# Lab notebook: an antibody Fv against a UPF0033 domain

The target was a UPF0033 domain-containing protein from Pseudoalteromonadaceae, and the sequence used may be only one domain of it.

Target sequence: MLTVDLRGYKCPQQFIQFKLGLNKAISAQQAVTFTFNAAEATDDMQRFLEKHHYHFKIDLELGVLTVEPIRV

The site combined strand residues (Thr3, Thr33, Phe56, Lys57, Ile58, Asp59, Val64, Thr66) with loop residues (Met1, Ala38, His55, Glu61, Leu62, Glu68). It therefore offered a greasy patch around Leu62 and Val64, acidic groups at Asp59, Glu61 and Glu68, and a basic one at Lys57.

The binder was an antibody Fv, with a heavy chain (HC) and a light chain (LC). Residues marked HC or LC are the binder's, and the rest are the target's. Numbering runs sequentially along each chain.

Starting binder, HC then LC: VH: QVQLVQSGAEVKKPGASVKVSCKASGYPFTSGAINWVRQAPGQGLEWMGWINPNSGSTNYAQKVQGRVTMTADTSTSTAYMDLRSLRSDDTAVYYCARRSFNYYNLTFYGLDVWGQGTTVTVSS VL: DIVMTQTPLSLSVTPGQPASISCKSSQSLLYGSHSDNLYWYLQKPGQPPQLLIYENNKRASGVPDRFSGSGSGTDFTLKISRVEAEDVGIYYCMQNLQGRKTFGQGTKVEIK

Backbone model:
Amino acid sequence: MLTVDLRGYKCPQQFIQFKLGLNKAISAQQAVTFTFNAAEATDDMQRFLEKHHYHFKIDLELGVLTVEPIRV
Amino acid sequence: QVQLVQSGAEVKKPGASVKVSCKASGYPFTSGAINWVRQAPGQGLEWMGWINPNSGSTNYAQKVQGRVTMTADTSTSTAYMDLRSLRSDDTAVYYCARRSFNYYNLTFYGLDVWGQGTTVTVSS
Amino acid sequence: DIVMTQTPLSLSVTPGQPASISCKSSQSLLYGSHSDNLYWYLQKPGQPPQLLIYENNKRASGVPDRFSGSGSGTDFTLKISRVEAEDVGIYYCMQNLQGRKTFGQGTKVEIK
């Protein structure tokens, strides 16, 4: 399982790092867990995942976003 | 054994403040958020807010916004809820509860561990 | 904030009979692609609440299989297939969408 810490980045760099981590996970056929700052806005990442039909779960209070490599 | 142990009962007058503690043990304290939930006598559960001990970030229910401060001390694995400008309708049992994520099965549990509760009575 | 409405507010059940509790949210609780951000708790007399069901339909550790959650989106149901004396208490649904929680009003379950 891959982990990517996004807490050190601000937009737009944070979204770039999110996409890079996601592409790595897809290539490796592994789930990926992103950590972000609690209560941080994550709308862009969620919209991207929804648009591209990824399985994901997000918790804003824990600052955790998990993505499975399998699309719906 | 995962456990949340709260400070003892408090009796306060209107206008005072109360600070309730919640000591965590049996898990990495920064791996989960601490939520505070209260229950007035004969009433349902009311969420007050949470603190993420890792970041120090908080989120408060609108009803108590401006009167509550939630903090965490990672060196003692203890969360605190400080409620100010107390009114008689703040009389309740105050619970702390853990919200956590399991990295092995990628699961977000609800409030899976609760403290024993702290009774706060506000009366003139 | 999302409003959670439970019905009924009180149930009196003969031991061994089923019970059903409805929980409706003011907006969809679906998060991610496949899970509803909906939880069920039981508060037994004199005790703190305890988690029964997480993510709408998954039983917490140690919860008997006579408890089941179902529904999706805005309409959710907790069922107890055969109510036992130890199931007495107040049942609450809770949503956790967008990092802010709200509880339903509670449903008191008693043995008649």

At the start, HC Ala33, HC Asn35, HC Trp50 and HC Asn52 gathered around Glu61. HC Arg99 formed a salt bridge with Asp59, while HC Phe101 and HC Phe108 covered the greasy patch. LC Glu55 paired with Lys57, and LC Lys101 with Glu61.

Nobody has made or tested these binders: structures and rankings alike are computed. Each round was compared with the template, the best-ranked design so far.

## 1. HC positions 33 and 99

The changes were HC alanine 33 to threonine and HC arginine 99 to tyrosine. The pair ranked better than the start and became the template. HC Ala33 had only packed against Glu61; HC Thr33 also hydrogen-bonded to it. At 99, the salt bridge with Asp59 gave way to a hydrogen bond plus packing on Asp59, and contact with Glu61 and Leu62 remained. Tyrosine's mix of ring and hydroxyl may suit this mixed surface, though the two changes were not separated.

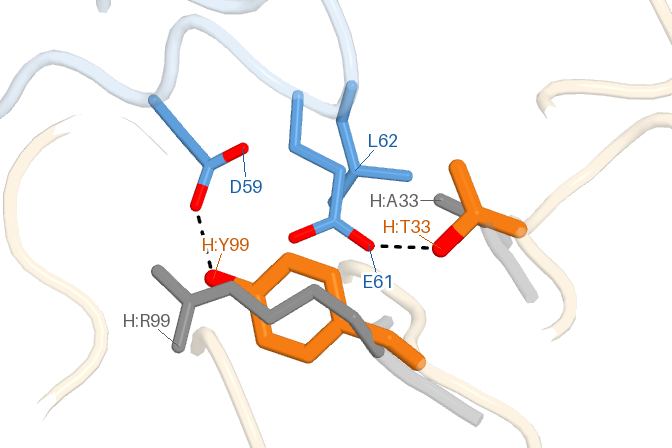
Close-up of HC arginine 99 to tyrosine and HC alanine 33 to threonine, with the old side chains gray, the new ones orange, and target Asp59, Glu61 and Leu62 blue. The close-ups each come from a single predicted structure, whose polar contacts are dashed; only those that persist from model to model count as bonds in the text.

## 2. HC positions 57 and 102

HC serine 57 was changed to proline and HC asparagine 102 to aspartate. The model ranked the result level with the template, which stayed. HC Pro57 now packed on Ala38, which HC Ser57 had scarcely reached. HC position 102 had no lasting target contact before or after. LC Tyr31 and LC Ser35 lost their packing on Lys57, so the small gain at Ala38 may have been offset elsewhere.

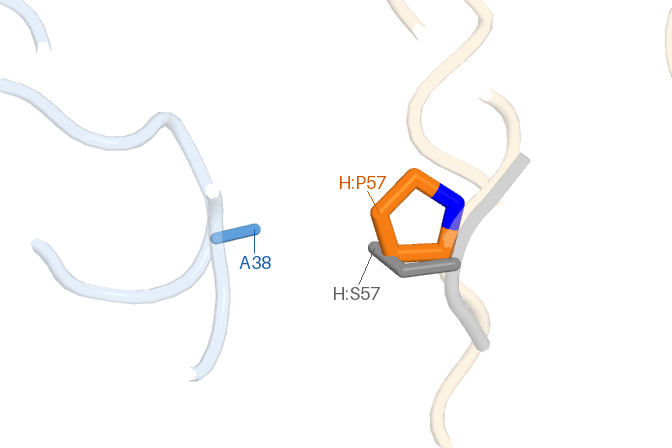
Close-up of HC serine 57 to proline, with target Ala38.

## 3. HC position 99 and LC position 55

This round took HC tyrosine 99 to threonine and LC glutamate 55 to aspartate. It was less likely to bind, by the model, and the template was kept. HC Thr99 still met Glu61 and Leu62, with a hydrogen bond to Glu61, but it lost both the hydrogen bond to Asp59 and the packing there. LC Asp55 kept the salt bridge with Lys57. The loss of tyrosine's larger aromatic surface is a plausible cause, not an isolated one.

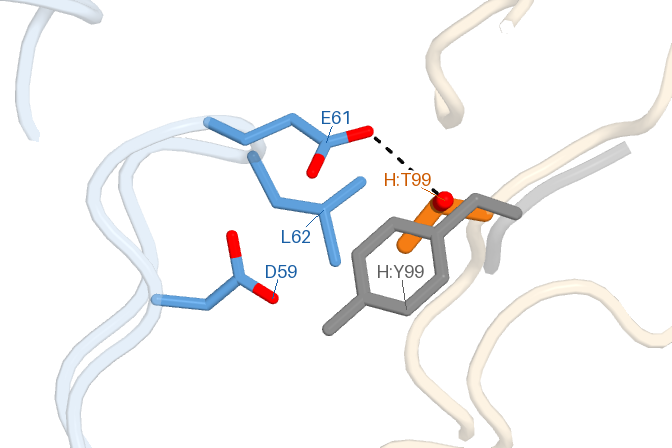
Close-up of HC tyrosine 99 to threonine, with target Asp59, Glu61 and Leu62.

## 4. HC positions 32 and 108

HC glycine 32 became proline and HC phenylalanine 108 became valine. The pair ranked worse, leaving the template in place. HC Phe108 had spread over Lys57, Asp59, Leu62 and Val64; HC Val108 touched only Leu62. HC position 32 sat at the edge of Leu62 with either residue. Valine is probably too small to cover what the phenylalanine ring covered, although the proline could have contributed.

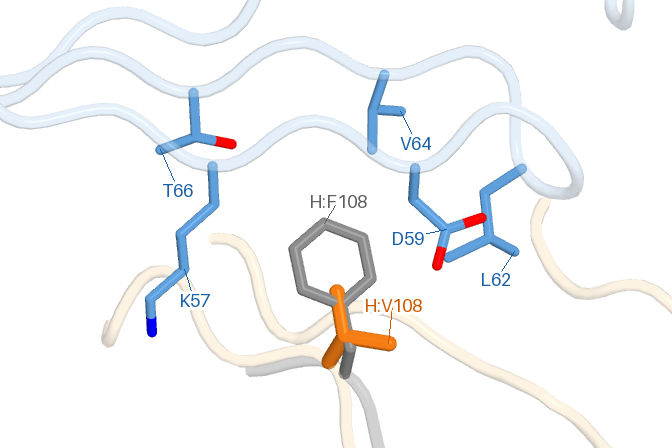
Close-up of HC phenylalanine 108 to valine, with target Lys57, Asp59, Leu62, Val64 and Thr66.

## 5. HC position 108 and LC position 31

Here HC phenylalanine 108 went to aspartate and LC tyrosine 31 to tryptophan. The predicted loss was large, and the template did not move. HC Asp108 gained a salt bridge with Lys57, but it lay near the like-charged Asp59 and gave up Leu62 and Val64. HC Phe101 also lost Val64 and Thr66. LC Trp31 still packed on Lys57. A charge probably suits this greasy patch poorly, even with a lysine at its rim, but the tryptophan's share is unknown.

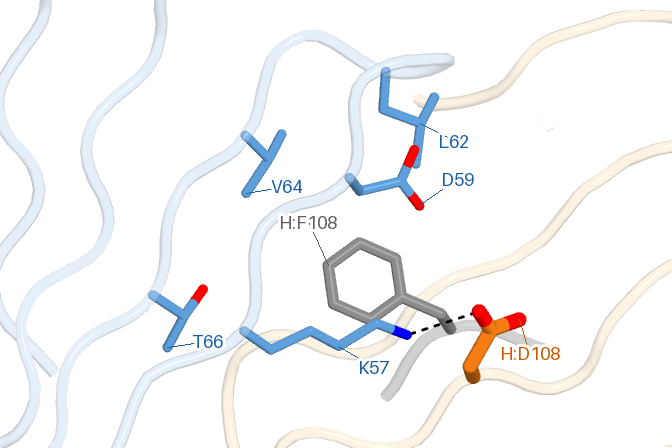
Close-up of HC phenylalanine 108 to aspartate, with target Lys57, Asp59, Leu62, Val64 and Thr66.

## 6. HC position 52 and LC position 31

The changes were HC asparagine 52 to aspartate and LC tyrosine 31 to isoleucine. No real difference in rank was predicted, so the template stood. HC Asn52 had hydrogen-bonded to the backbone of Glu61, whereas HC Asp52 held no lasting contact. LC Ile31 lost the packing on Lys57 and only grazed Phe56 and Ile58. LC Asn96 gained a hydrogen bond to Glu61, which may have made up for part of this.

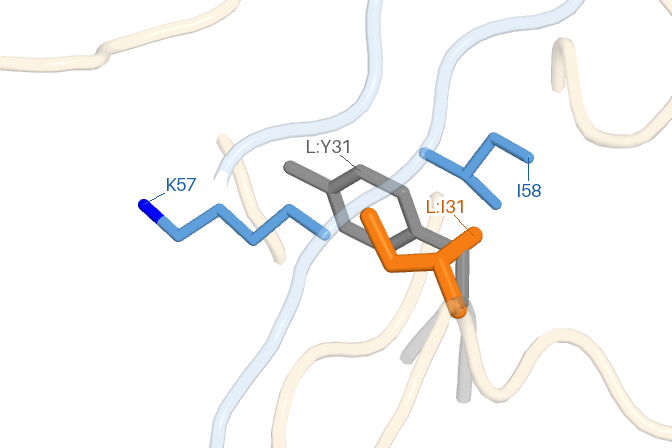
Close-up of LC tyrosine 31 to isoleucine, with target Lys57 and Ile58.

## 7. HC position 32 and LC position 35

HC glycine 32 was replaced by arginine and LC serine 35 by methionine. This version ranked lower and was set aside. HC Arg32 found no stable partner on the target, and LC Met35 packed on Lys57 just as LC Ser35 had. HC Phe101 even gained contact with Leu62. The contacts do not explain the drop.

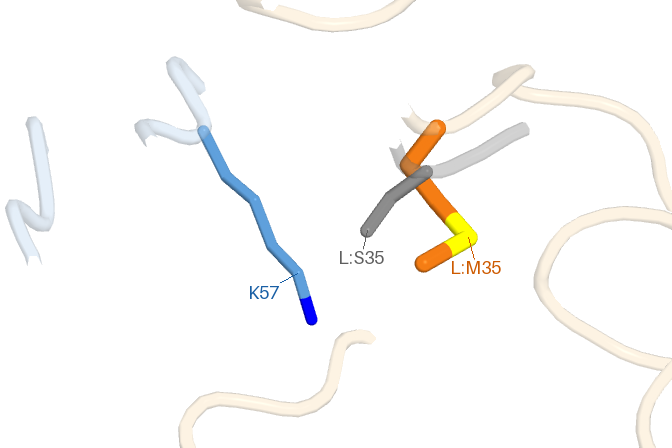
Close-up of LC serine 35 to methionine, with target Lys57.

## 8. HC position 101

A single change was made, HC phenylalanine 101 to histidine. It ranked worse, and the template remained. HC Phe101 had packed on Thr33, Val64 and Thr66; HC His101 kept Val64, picked up Leu62 and lost both threonines. On the light chain, LC Ser33 lost its contacts with Phe56. Histidine is more polar than phenylalanine, which probably makes it a poorer cover for this patch.

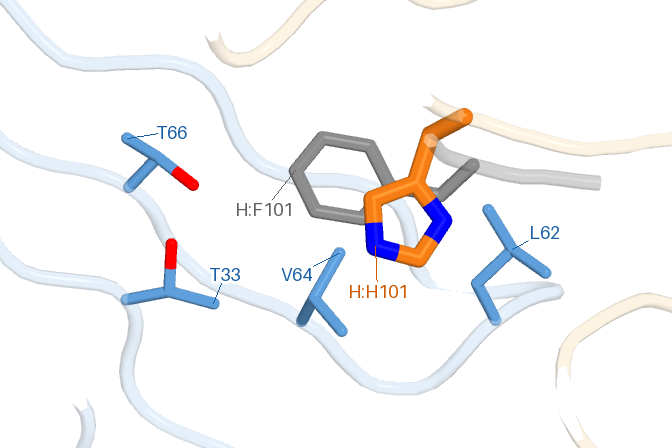
Close-up of HC phenylalanine 101 to histidine, with target Thr33, Leu62, Val64 and Thr66.

## 9. HC position 99 and LC position 55

HC tyrosine 99 was changed to glycine and LC glutamate 55 to tyrosine. The design ranked far worse, so the template held. The model could not place this complex reliably, and no new contacts can be read from it. What the template had at these positions is clear: HC Tyr99 on Asp59, Glu61 and Leu62, and LC Glu55 paired with Lys57. Glycine has no side chain to replace the first, and tyrosine no charge to replace the second. Either loss could matter.

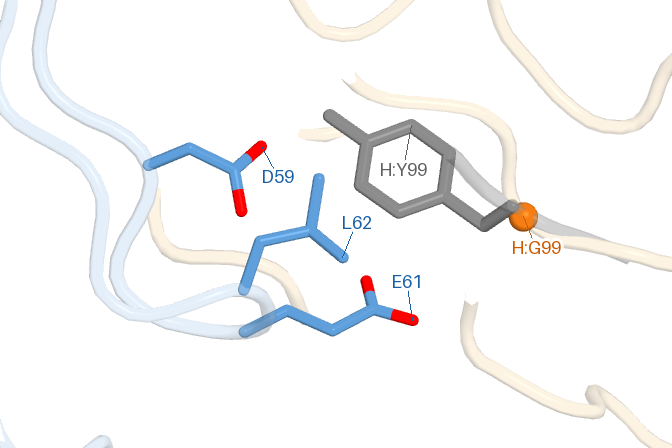
Close-up of HC tyrosine 99 to glycine, the variant laid onto the earlier design's pose, with target Asp59, Glu61 and Leu62.

## 10. LC positions 58 and 99

LC lysine 58 went to aspartate and LC glycine 99 to histidine. Together they were a predicted loss, and the template was retained. LC His99 gained packing on Asp59, Leu60 and Glu61 and a hydrogen bond to the backbone of Leu60. LC Asp58 had no lasting contact, though the change did remove a positive charge close to Lys57. Meanwhile HC Tyr103 lost Thr33 and LC Ser33 lost Phe56. The added contacts did not bring a better rank, and the cause stays open.

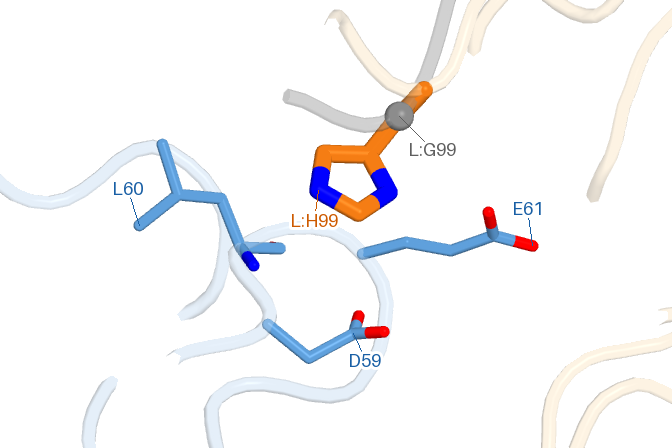
Close-up of LC glycine 99 to histidine, with target Asp59, Leu60 and Glu61.

## 11. HC positions 99 and 103

This round paired HC tyrosine 99 to leucine with HC tyrosine 103 to histidine. By the model it was less likely to bind, and the template stayed. HC Leu99 kept Glu61 and Leu62 but lost the hydrogen bond and packing at Asp59. HC His103 lost the packing on Met1 and Thr33. Leucine cannot hydrogen-bond through its side chain, which may explain part of the drop; the histidine may explain the rest.

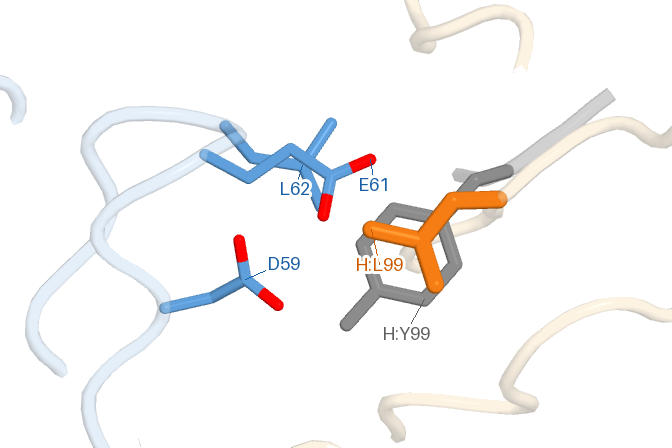
Close-up of HC tyrosine 99 to leucine, with target Asp59, Glu61 and Leu62.

## 12. HC positions 57 and 109

HC serine 57 to proline returned, now alongside HC tyrosine 109 to leucine. The combination ranked better and became the new template. HC Pro57 again packed on Ala38. HC position 109 had no lasting target contact as tyrosine or as leucine. The same proline had made no difference in round 2 beside another partner, so the gain cannot be assigned to either change.

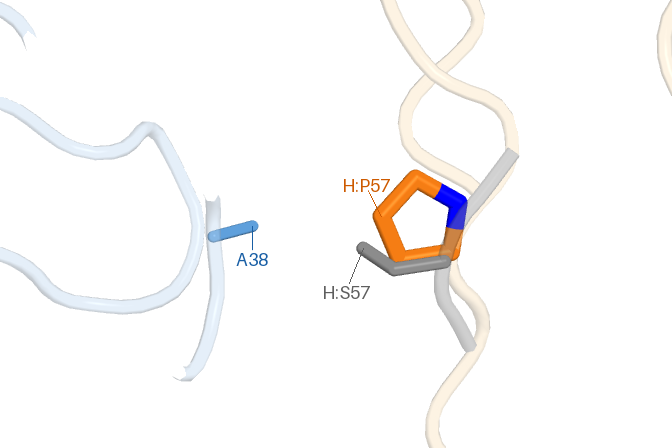
Close-up of HC serine 57 to proline, with target Ala38.

## 13. LC position 58

LC lysine 58 to tyrosine was the only change. It was a predicted gain, and the design became the template. Neither LC Lys58 nor LC Tyr58 held a lasting target contact. Elsewhere, HC Phe101 gained Thr33, HC Tyr103 gained Thr3, and the backbone of LC Ser33 hydrogen-bonded to Glu68, while other LC Ser33 bonds, to Phe56, were lost. The change itself is isolated, but its own contacts do not show why it helped.

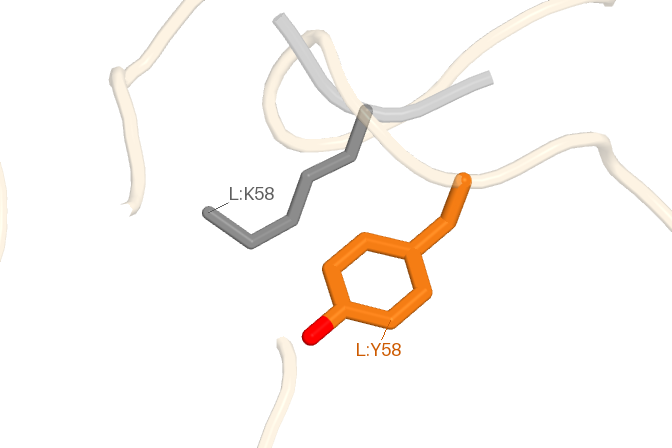
Close-up of LC lysine 58 to tyrosine, with no target residue near enough to be drawn.

## 14. HC position 108 and LC position 33

HC phenylalanine 108 became leucine and LC serine 33 became aspartate. The pair ranked worse, and the template was kept. HC Leu108 packed on Lys57 and Asp59 but lost Leu62 and Val64. LC Asp33 gained a salt bridge with Lys57, yet it gave up the hydrogen bonds to Glu68 and sat near that residue with the same charge. That repulsion may have hurt, as may the lost aromatic ring.

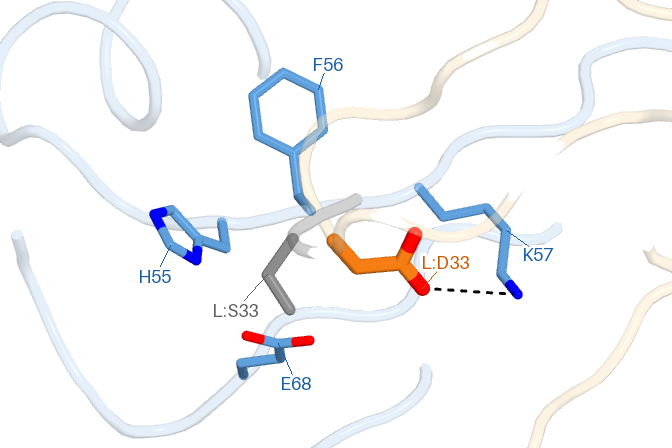
Close-up of LC serine 33 to aspartate, with target His55, Phe56, Lys57 and Glu68.

## 15. HC positions 31 and 52

The changes were HC serine 31 to threonine and HC asparagine 52 to isoleucine. A lower rank followed, with no change of template. HC Asn52 had packed on Ala38 and hydrogen-bonded to the backbone of Glu61; HC Ile52 scarcely reached either. HC Pro57 lost Ala38 too. HC position 31 was marginal throughout. Losing the Glu61 bond is not a full explanation, since HC Asp52 also lost it in round 6 without a drop.

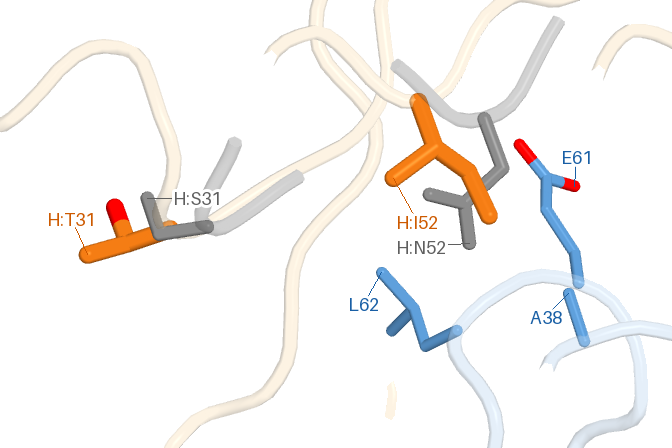
Close-up of HC asparagine 52 to isoleucine and HC serine 31 to threonine, with target Ala38, Glu61 and Leu62.

## 16. LC position 31

LC tyrosine 31 to serine was tried alone. It ranked worse than the template, which was left as it stood. LC Tyr31 had packed on Lys57 and hydrogen-bonded to the backbone of Ile58; LC Ser31 lost both and only skimmed Phe56. LC Ser33 also lost its bonds to Glu68. Serine is probably too small here, a reading that fits the bulkier isoleucine holding level in round 6.

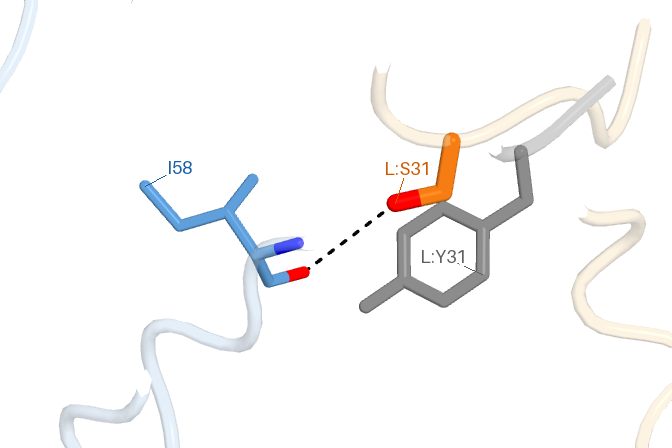
Close-up of LC tyrosine 31 to serine, the old binder laid onto the new pose, with target Ile58.

## The best design

The template from round 13 finished as the best design, and ranked far better than the start. It carried HC Thr33, HC Pro57, HC Tyr99, HC Leu109 and LC Tyr58.

Final binder, HC then LC: VH: QVQLVQSGAEVKKPGASVKVSCKASGYPFTSGTINWVRQAPGQGLEWMGWINPNSGPTNYAQKVQGRVTMTADTSTSTAYMDLRSLRSDDTAVYYCARYSFNYYNLTFLGLDVWGQGTTVTVSS VL: DIVMTQTPLSLSVTPGQPASISCKSSQSLLYGSHSDNLYWYLQKPGQPPQLLIYENNYRASGVPDRFSGSGSGTDFTLKISRVEAEDVGIYYCMQNLQGRKTFGQGTKVEIK

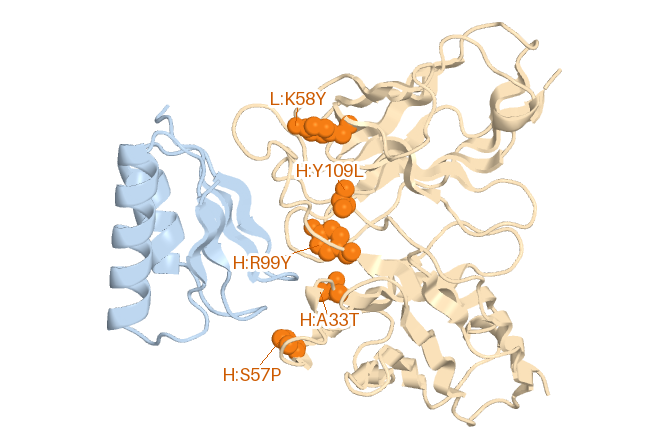
The whole final complex, with the target pale blue, the binder pale orange, and the side chains that differ from the start shown as orange spheres.

## What this target wants from a binder

The predictions favor an aromatic cover over the greasy patch. HC Phe101 is the clearest case, because histidine alone ranked worse there. HC Phe108 points the same way: valine, leucine and aspartate all ranked lower, aspartate by far, though always with a second change.

At Asp59, Glu61 and Leu62, they favor a side chain that both packs and hydrogen-bonds. HC Tyr99 did so, and threonine, leucine and glycine all fell behind, again never alone. HC Thr33 and HC Asn35 add hydrogen bonds to Glu61, and LC Lys101 a salt bridge.

Around Lys57, the predictions favor keeping LC Glu55 for its salt bridge and a bulky residue at LC position 31. Serine ranked worse there; isoleucine held level in a pair. Near Glu68, small, neutral LC Ser33 looks safer than an acid.

LC Tyr58 is favored over lysine, for reasons the contacts leave unclear. HC Pro57 and HC Leu109 are favored only as a pair.

What to avoid, on these predictions, is a charge in the greasy patch, an acid beside Glu68, and small side chains where a ring now packs. Nor should extra contacts be taken as a gain in themselves: LC His99 brought several, in a pair that still ranked worse.